Engineer: The target is a TrmB family transcriptional regulator from Enterobacteriaceae: MKFKQVREEMTDVAVSMEYVMRGYYWLSLDDLADACCRSKVEIEFILEQMICFGMAHRDKWGRYSLTPAYRNYQDAA

The starting binder is an antibody Fv: VH: QVQLVQSGAEVKKPGASVKVSCKAFGYTFTGYMIHWVRQAPGQGLEWVGWILPLGGVTRYAQKFQGRVTMTRDTSISTAYMELSRLRSDDTAVYYCARQAAGDGAGRLAYWGQGTMVTVSS VL: DIQMTQSPSSVSASVGDRVTIACQASQSVEKFVNWYQQRPGKAPQLLIYKADNLNSGVPSRFSGSGSGTDFTLTINSLQPEDFATYYCQQGISLPNTFGGGTKLEIK

Backbone model:
């Protein structure tokens, strides 16, 4: 599924979270949950979906970022 | 051209509230965080928090939690910062600044002109 | 919170001098340090982002370097308009934090 198709189906919370991640290279689950005023469970679910579609990734310390591929897609768009 | 234009100077008594506005021009308002940064006379820069106009998502510095509220009106591309229970040490210039996006650098590329808030008896 | 410590707090220099300003983070910020210039009575302006990238329109006499915890801003051949206060700021994690500033004054 292309990034465009996935993004069109994203919730308002997911889109907001994506925009926060455009501004900070690494963010923890706590950072994202707090920023979005949502539970860690809900935010982790969204992040796992984004990881599944190659839009986000997690490092070994549990920090999240948008993938280089997705950042390049956003720059081109 | 990206431009942020802030409301005029305010003089307040201790215990009052102030609401500073920041009108944005030249870009898609909802897509970029607006930060608020203050500077007391002769002092350095102090981060207050940010709002993402898309969704109204906010984050505040711990020092201001419970006294600051950041909002926006997307119909007029304007962000607001309201600070309550003012004290004399809240006297400062309050800046809004738009975060650049894309590379995750957390940089503040565009700044408003600043709004002086003076809190005195 | 990540603390950013700038040194020196002030420096006096002459037009044409080379000046180096240091910024140290309390923990690794990788390359996510930004530098701002603030002229008296004006808002800050972005100079350098991600340690060593010049912001658009910034003269080439400005340069930045560093990674991890130690960062520098260098101004080669100072000009009259460079007398200002300079701030570093880490962009890697919340909350955003600034250094205390370095005031650059005419000698």
């Amino acid at each position: 599924m292309k990034f465009k198709q996935v993004r069109e189906e994203m919730t308002d919370v997911a889109v907001s979270m994506e925009y926060v991640m455009r501004g900070y290279y690494w963010l923890s689950l706590d950072d994202l949950a707090d920023a979005c005023c949502r539970s860690k469970v809900e935010i982790e679910f969204i992040l796992e979906q984004m990881i599944c579609f190659g839009m986000a990734h997690r490092d070994k310390w549990g920090r999240y970022s948008l993938t280089p591929a997705y950042r390049n897609y956003q720059d081109a768009a | 051209q990206v431009q942020l234009v802030q409301s005029g100077a305010e003089v307040k008594k201790p215990g009052a509230s102030v609401k500073v506005s920041c009108k944005a021009f030249g870009y898609t308002f909802t897509g970029y965080m607006i930060h608020w940064v203050r500077q007391a006379p002769g002092q350095g820069l102090e981060w207050v928090g940010w709002i993402l106009p898309l969704g109204g998502v906010t984050r505040y510095a711990q020092k201001f939690q419970g006294r600051v509220t950041m909002t926006r009106d997307t119909s007029i591309s304007t962000a607001y910062m309201e600070l309550s229970r003012l004290r004399s040490d809240d006297t400062a210039v309050y800046y809004c600044a738009r975060q650049a996006a894309g590379d995750g650098a957390g940089r503040l590329a565009y700044w408003g002109q600043g709004t002086m808030v003076t809190v005195s008896s | 919170d990540i603390q950013m410590t700038q040194s020196p707090s002030s420096v006096s220099a002459s037009v044409g001098d080379r000046v180096t300003i240091a910024c140290q983070a309390s923990q690794s910020v990788e390359k996510f340090v930004n530098w701002y210039q603030q002229r008296p009575g004006k808002a800050p302006q972005l100079l350098i982002y991600k340690a060593d990238n010049l912001n658009s329109g910034v003269p080439s006499r400005f340069s930045g370097s560093g990674s991890g915890t130690d960062f520098t801003l260098t101004i080669n051949s100072l000009q009259p308009e460079d007398f200002a206060t300079y701030y570093c700021q880490q962009g890697i994690s919340l909350p955003n934090t600034f250094g205390g500033g370095t005031k650059l004054e005419i000698k």

How does it sit on the target?

Analyst: Every structure and binding outcome here is a computational prediction, with nothing measured. Numbering is sequential along each chain and follows no antibody scheme.

Heavy CDR-H3 makes backbone hydrogen bonds, from G104 to target R22 and Y25, from G106 to target G23, and from G102 to target R71. Heavy M33, W50, L52 and L54 cover the target helix carrying V15, S16, Y19 and V20. Light F32, I92, L94 and N96 meet the target loop from Y24 to L27. Salt bridges join heavy R59 to target D31 and light E30 to target R63.

Engineer: Is the light E30F mutant predicted to bind more strongly?

Analyst: No, it appears to bind far more weakly. In CDR-L1, the glutamate pairs with target R63 and hydrogen-bonds to target W26. Phenylalanine can replace neither interaction, which may be why the mutant has no reliable docking position.

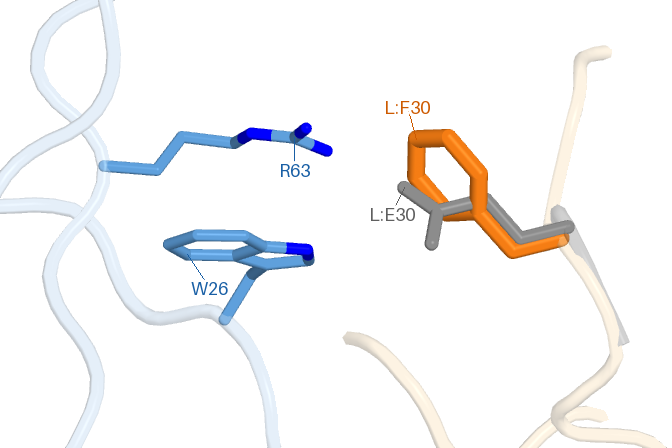
Light E30F is overlaid on the earlier design's pose beside target W26 and R63, with the old side chain gray, the new one orange and target residues blue. The close-ups each come from a single predicted structure, whose polar contacts are dashed; only those that persist from model to model count as bonds in the text.

Engineer: Is heavy G31M an upgrade over the baseline, our best design so far?

Analyst: No, it's a predicted sideways move. This CDR-H1 glycine only grazes target Y19 and R22. Methionine rests against that tyrosine, but the added contact brings no evident benefit, so glycine stays.

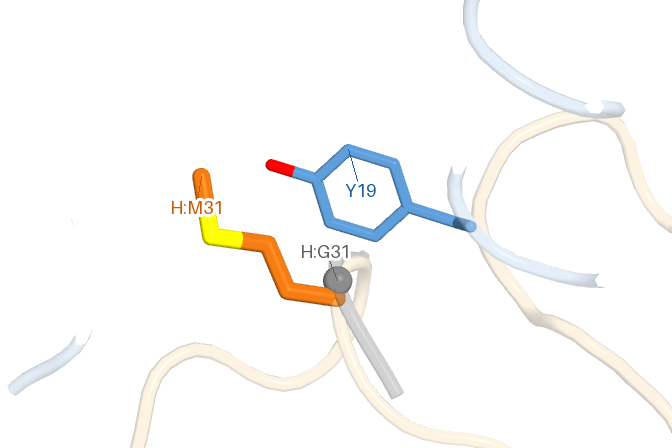
Heavy G31M is shown with target Y19.

Engineer: Rate heavy R59K with heavy G104R: helps, hurts, or neutral?

Analyst: It hurts predicted binding badly. In the baseline, heavy R59 pairs with target D31, and heavy G104 bonds to the backbone of target R22 and Y25. The mutant cannot be placed with confidence. Lysine keeps the charge, whereas arginine adds bulk where two backbones meet, so I suspect G104R, though the pair doesn't isolate it.

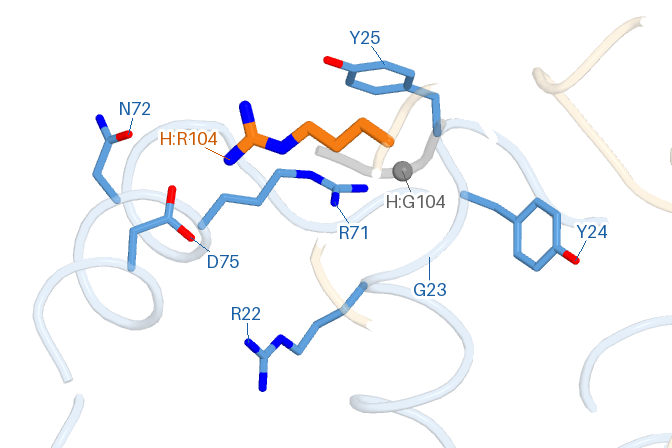
Heavy G104R is shown with target R22 through Y25, R71, N72 and D75.

Engineer: True or false: with light N96I, the binder no longer binds as well as the baseline.

Analyst: True, it is expected to bind far less well. The CDR-L3 asparagine both lies against target Y24 and hydrogen-bonds to it. Isoleucine yields no dependable pose, perhaps because it is branched near the backbone and lacks the amide for that bond.

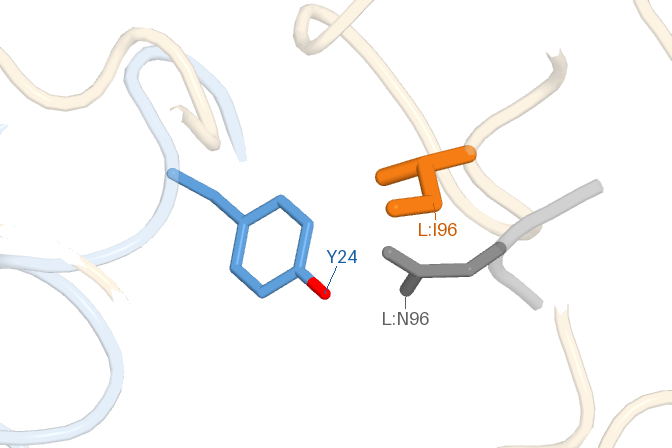
Light N96I is shown with target Y24.

Engineer: What happens to affinity when light L94I and light N96L go in together?

Analyst: Predicted affinity falls. Light L94 normally touches target Y24, L27 and D31, while light N96 bonds to that same tyrosine. The mutant's placement is uncertain. Losing the amide is again a plausible cause, but this pair alone cannot assign blame.

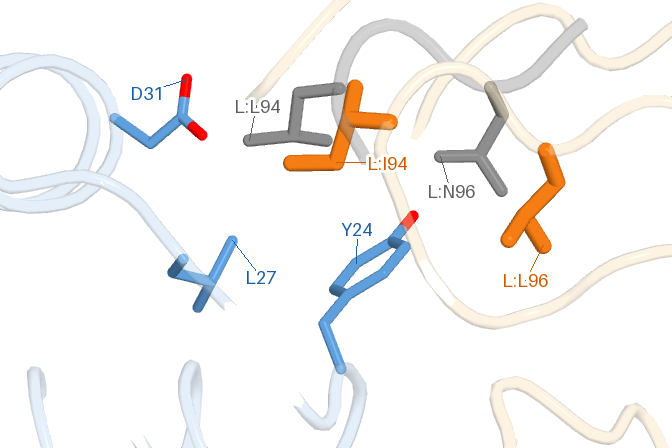
Light L94I and N96L are shown with target Y24, L27 and D31.

Engineer: Is heavy G104M with light F32M predicted to bind more strongly?

Analyst: No, it appears much weaker. Both original residues meet target Y25, the glycine through its backbone and the phenylalanine by packing. No convincing complex emerges. Methionine might crowd the first site or poorly replace the flat ring at the second.

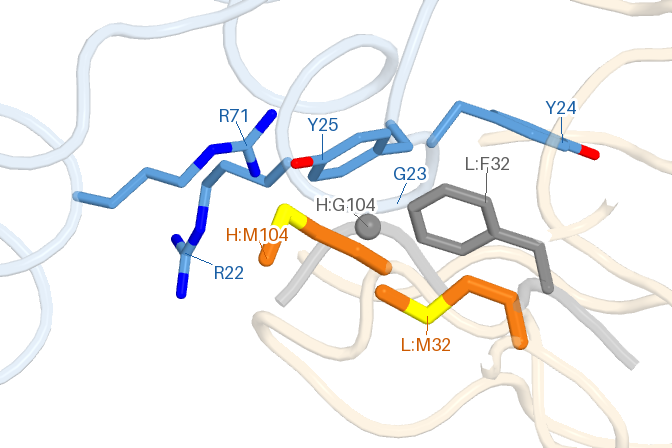
Heavy G104M and light F32M are shown with target R22 through Y25 and R71.

Engineer: Is heavy G31R with heavy A105P an upgrade?

Analyst: No, it's a predicted downgrade. Both original residues make only glancing contact. The arginine gains packing and a hydrogen bond with target Y19, a salt bridge to target D75 and a bond to the backbone of target A77, but sits near the like-charged target R7. The proline presses against target Y24 and Y25.

Meanwhile, heavy M33 loses target Y24, and heavy Q99 loses its packing and hydrogen bond with target G23. Repulsion or a reshaped CDR-H3 may outweigh the new contacts.

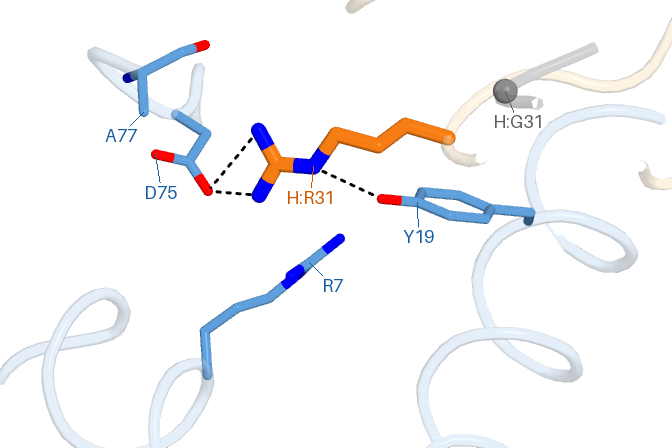
Heavy G31R is shown with target R7, Y19, D75 and A77.

Engineer: Does heavy L52F help, hurt, or make no difference?

Analyst: It hurts modelled binding severely. The CDR-H2 leucine fits against target S16 and Y19, and phenylalanine leaves no trustworthy pose. The ring is probably too large for that spot on the helix.

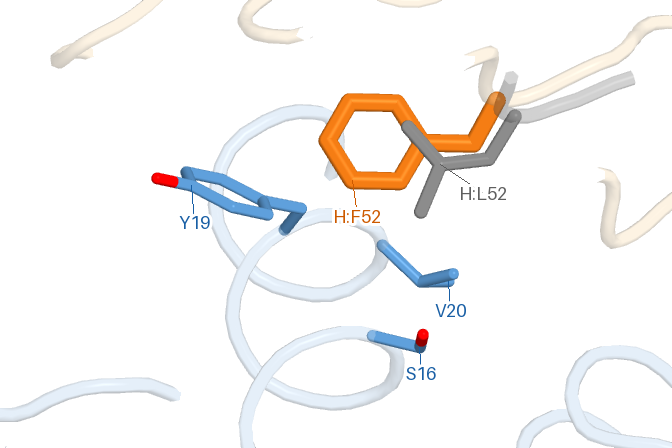
Heavy L52F is shown with target S16, Y19 and V20.

Engineer: True or false: with light L94I alone, the binder no longer binds as well as the baseline.

Analyst: False; it is predicted to bind better and becomes the baseline. Leucine touches target Y24, L27 and D31, whereas isoleucine keeps only Y24, and light I92 loses target W26. These contacts don't explain the gain. The result does point to light N96L as the trouble in the earlier pair.

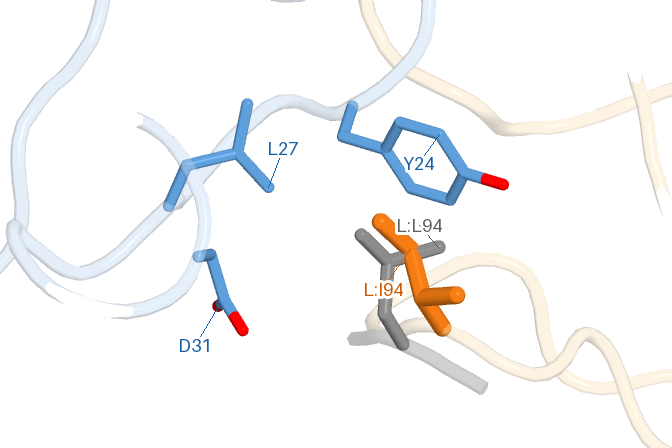
Light L94I is shown with target Y24, L27 and D31.

Engineer: What happens to affinity with heavy G104S?

Analyst: Computed affinity falls sharply. The glycine's backbone bonds to target R22 and Y25 give way to an uncertain pose. Even a small side chain, introduced alone, does poorly here, as do the pairs containing arginine or methionine. The loop probably needs the close approach or backbone angles that glycine allows.

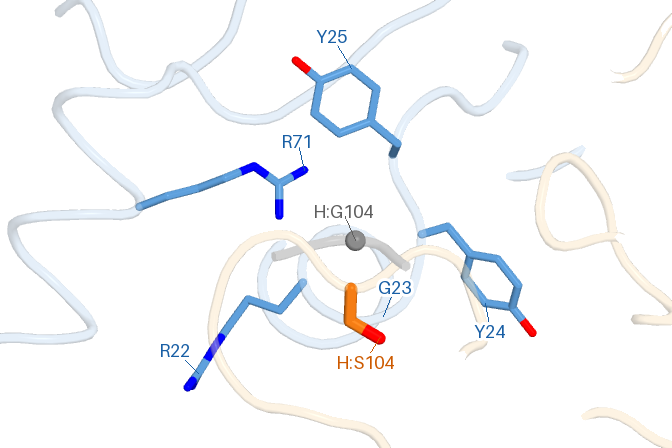
Heavy G104S is shown with target R22 through Y25 and R71.

Engineer: Is heavy A101N predicted to bind more strongly?

Analyst: No, it appears comparable. The CDR-H3 alanine hardly reaches target R22. Asparagine lies against it but adds no hydrogen bond, which may be why little changes. The baseline keeps alanine.

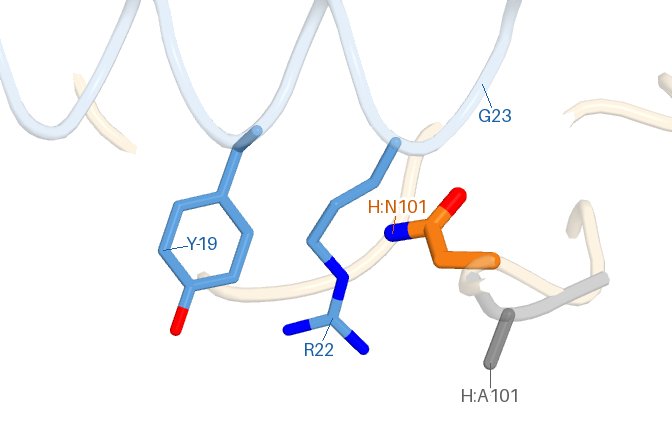
Heavy A101N is shown with target Y19, R22 and G23.

Engineer: Is heavy G31E with heavy L54Y an upgrade?

Analyst: Yes, it's a predicted upgrade, and both join the baseline. Glutamate packs against target Y19, which glycine only brushes. Tyrosine keeps leucine's contacts with target V15 and Y19, extends to target D12 and S16, and hydrogen-bonds to that aspartate. Heavy R59 loses contact with target A35. A ring tipped with a hydroxyl seems well suited to this partly polar helix face, but neither change is tried alone, so the credit belongs to the pair.

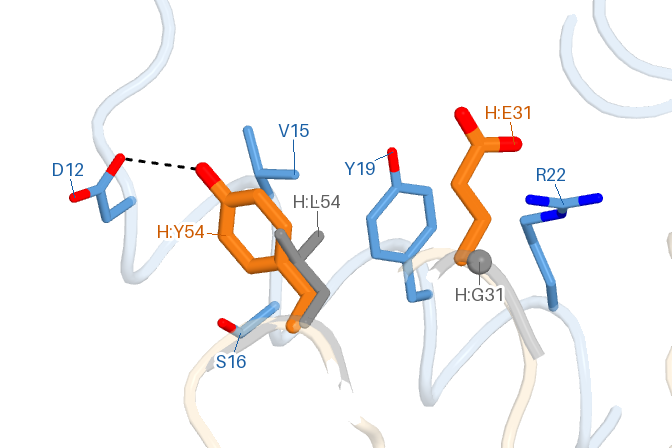
Heavy L54Y and G31E are shown with target D12, V15, S16, Y19 and R22.

Engineer: How do you rate heavy Y32W with heavy W50I?

Analyst: The pair hurts predicted binding. Heavy position 32 only skims target R22 with either ring. In this baseline, heavy W50 covers target V20 and Y24 and hydrogen-bonds to the latter, whereas isoleucine scarcely reaches that tyrosine. Losing the broad indole is the likelier cause, though it isn't isolated.

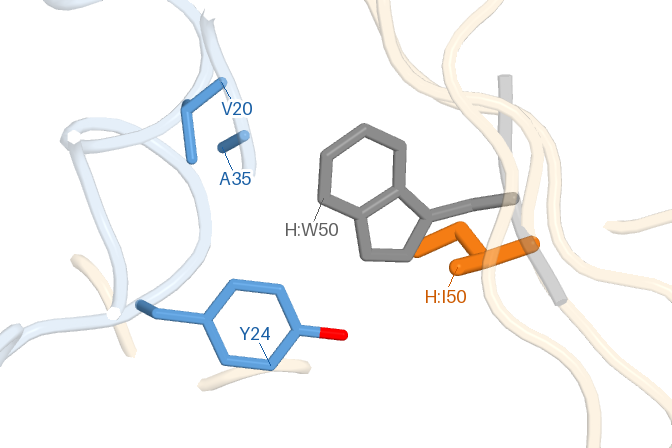
Heavy W50I is shown with target V20, Y24 and A35.

Engineer: True or false: with heavy T30Q, the binder no longer binds as well as the baseline.

Analyst: False; it is expected to bind about as well. Either residue sits at the fringe, just brushing target Y19. Heavy R59 picks up contacts with target D34 and A35 without clear benefit, so threonine stays.

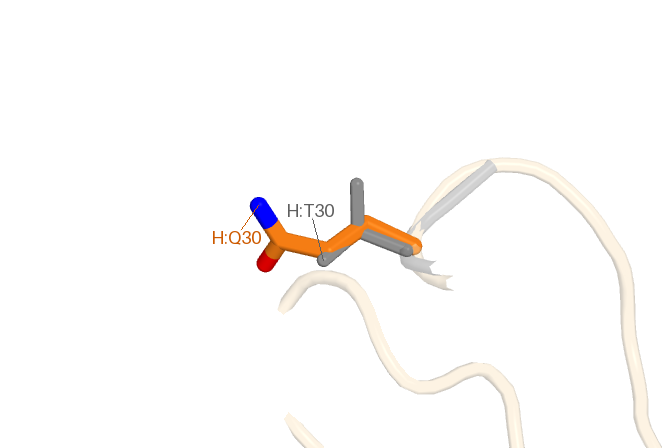
Heavy T30Q is shown with no target residue close enough to draw.

Engineer: What happens to affinity with heavy V57N?

Analyst: Predicted affinity rises, and the change is kept. The CDR-H2 valine simply leans on target A35, while asparagine hydrogen-bonds to its backbone. Heavy W50 also gains contact with that alanine. The amide plausibly satisfies an exposed backbone group near the end of the target helix.

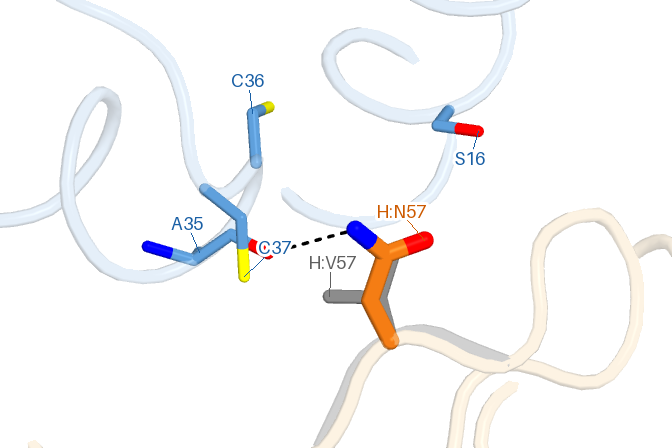
Heavy V57N is shown with target S16, A35, C36 and C37.

Engineer: Which design is best overall?

Analyst: The one carrying light L94I and heavy G31E, L54Y and V57N. Its interface is confidently modelled, and it is predicted to bind far better than the start: VH: QVQLVQSGAEVKKPGASVKVSCKAFGYTFTEYMIHWVRQAPGQGLEWVGWILPYGGNTRYAQKFQGRVTMTRDTSISTAYMELSRLRSDDTAVYYCARQAAGDGAGRLAYWGQGTMVTVSS VL: DIQMTQSPSSVSASVGDRVTIACQASQSVEKFVNWYQQRPGKAPQLLIYKADNLNSGVPSRFSGSGSGTDFTLTINSLQPEDFATYYCQQGISIPNTFGGGTKLEIK

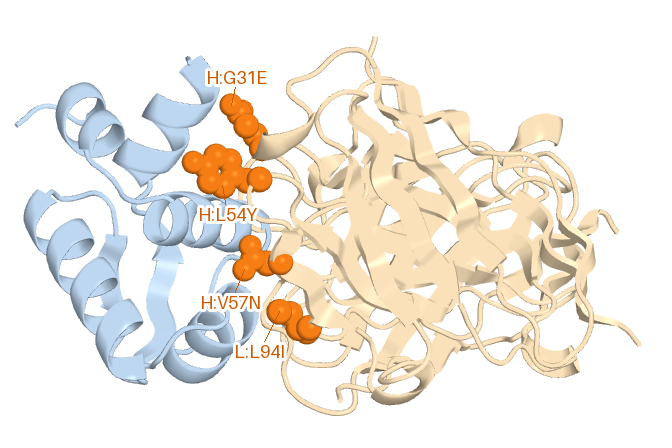
The final complex is shown with the target pale blue, the binder pale orange and the side chains that differ from the start as orange spheres.

Engineer: What does this target want from a binder?

Analyst: The predictions favor a close backbone fit along target R22 to Y25, supplied by heavy G104 and G106. Around target Y24, they favor side chains that both pack and hydrogen-bond, heavy W50 and light N96, with hydrophobic support from heavy M33 and light I94. Light F32 covers target Y25, and light E30 offers a negative charge to target R63.

Along the target helix from D12 to Y19, they favor leucine at heavy 52 and the combination of tyrosine at heavy 54 with glutamate at heavy 31. Heavy 57 does better with an amide for the backbone of target A35.

They argue against a side chain at heavy 104, phenylalanine at heavy 52 or light 30, aliphatic replacements at light 96 and, less certainly, shrinking heavy W50. Extra contacts alone are no guarantee of better predicted binding, particularly when existing hydrogen bonds are lost.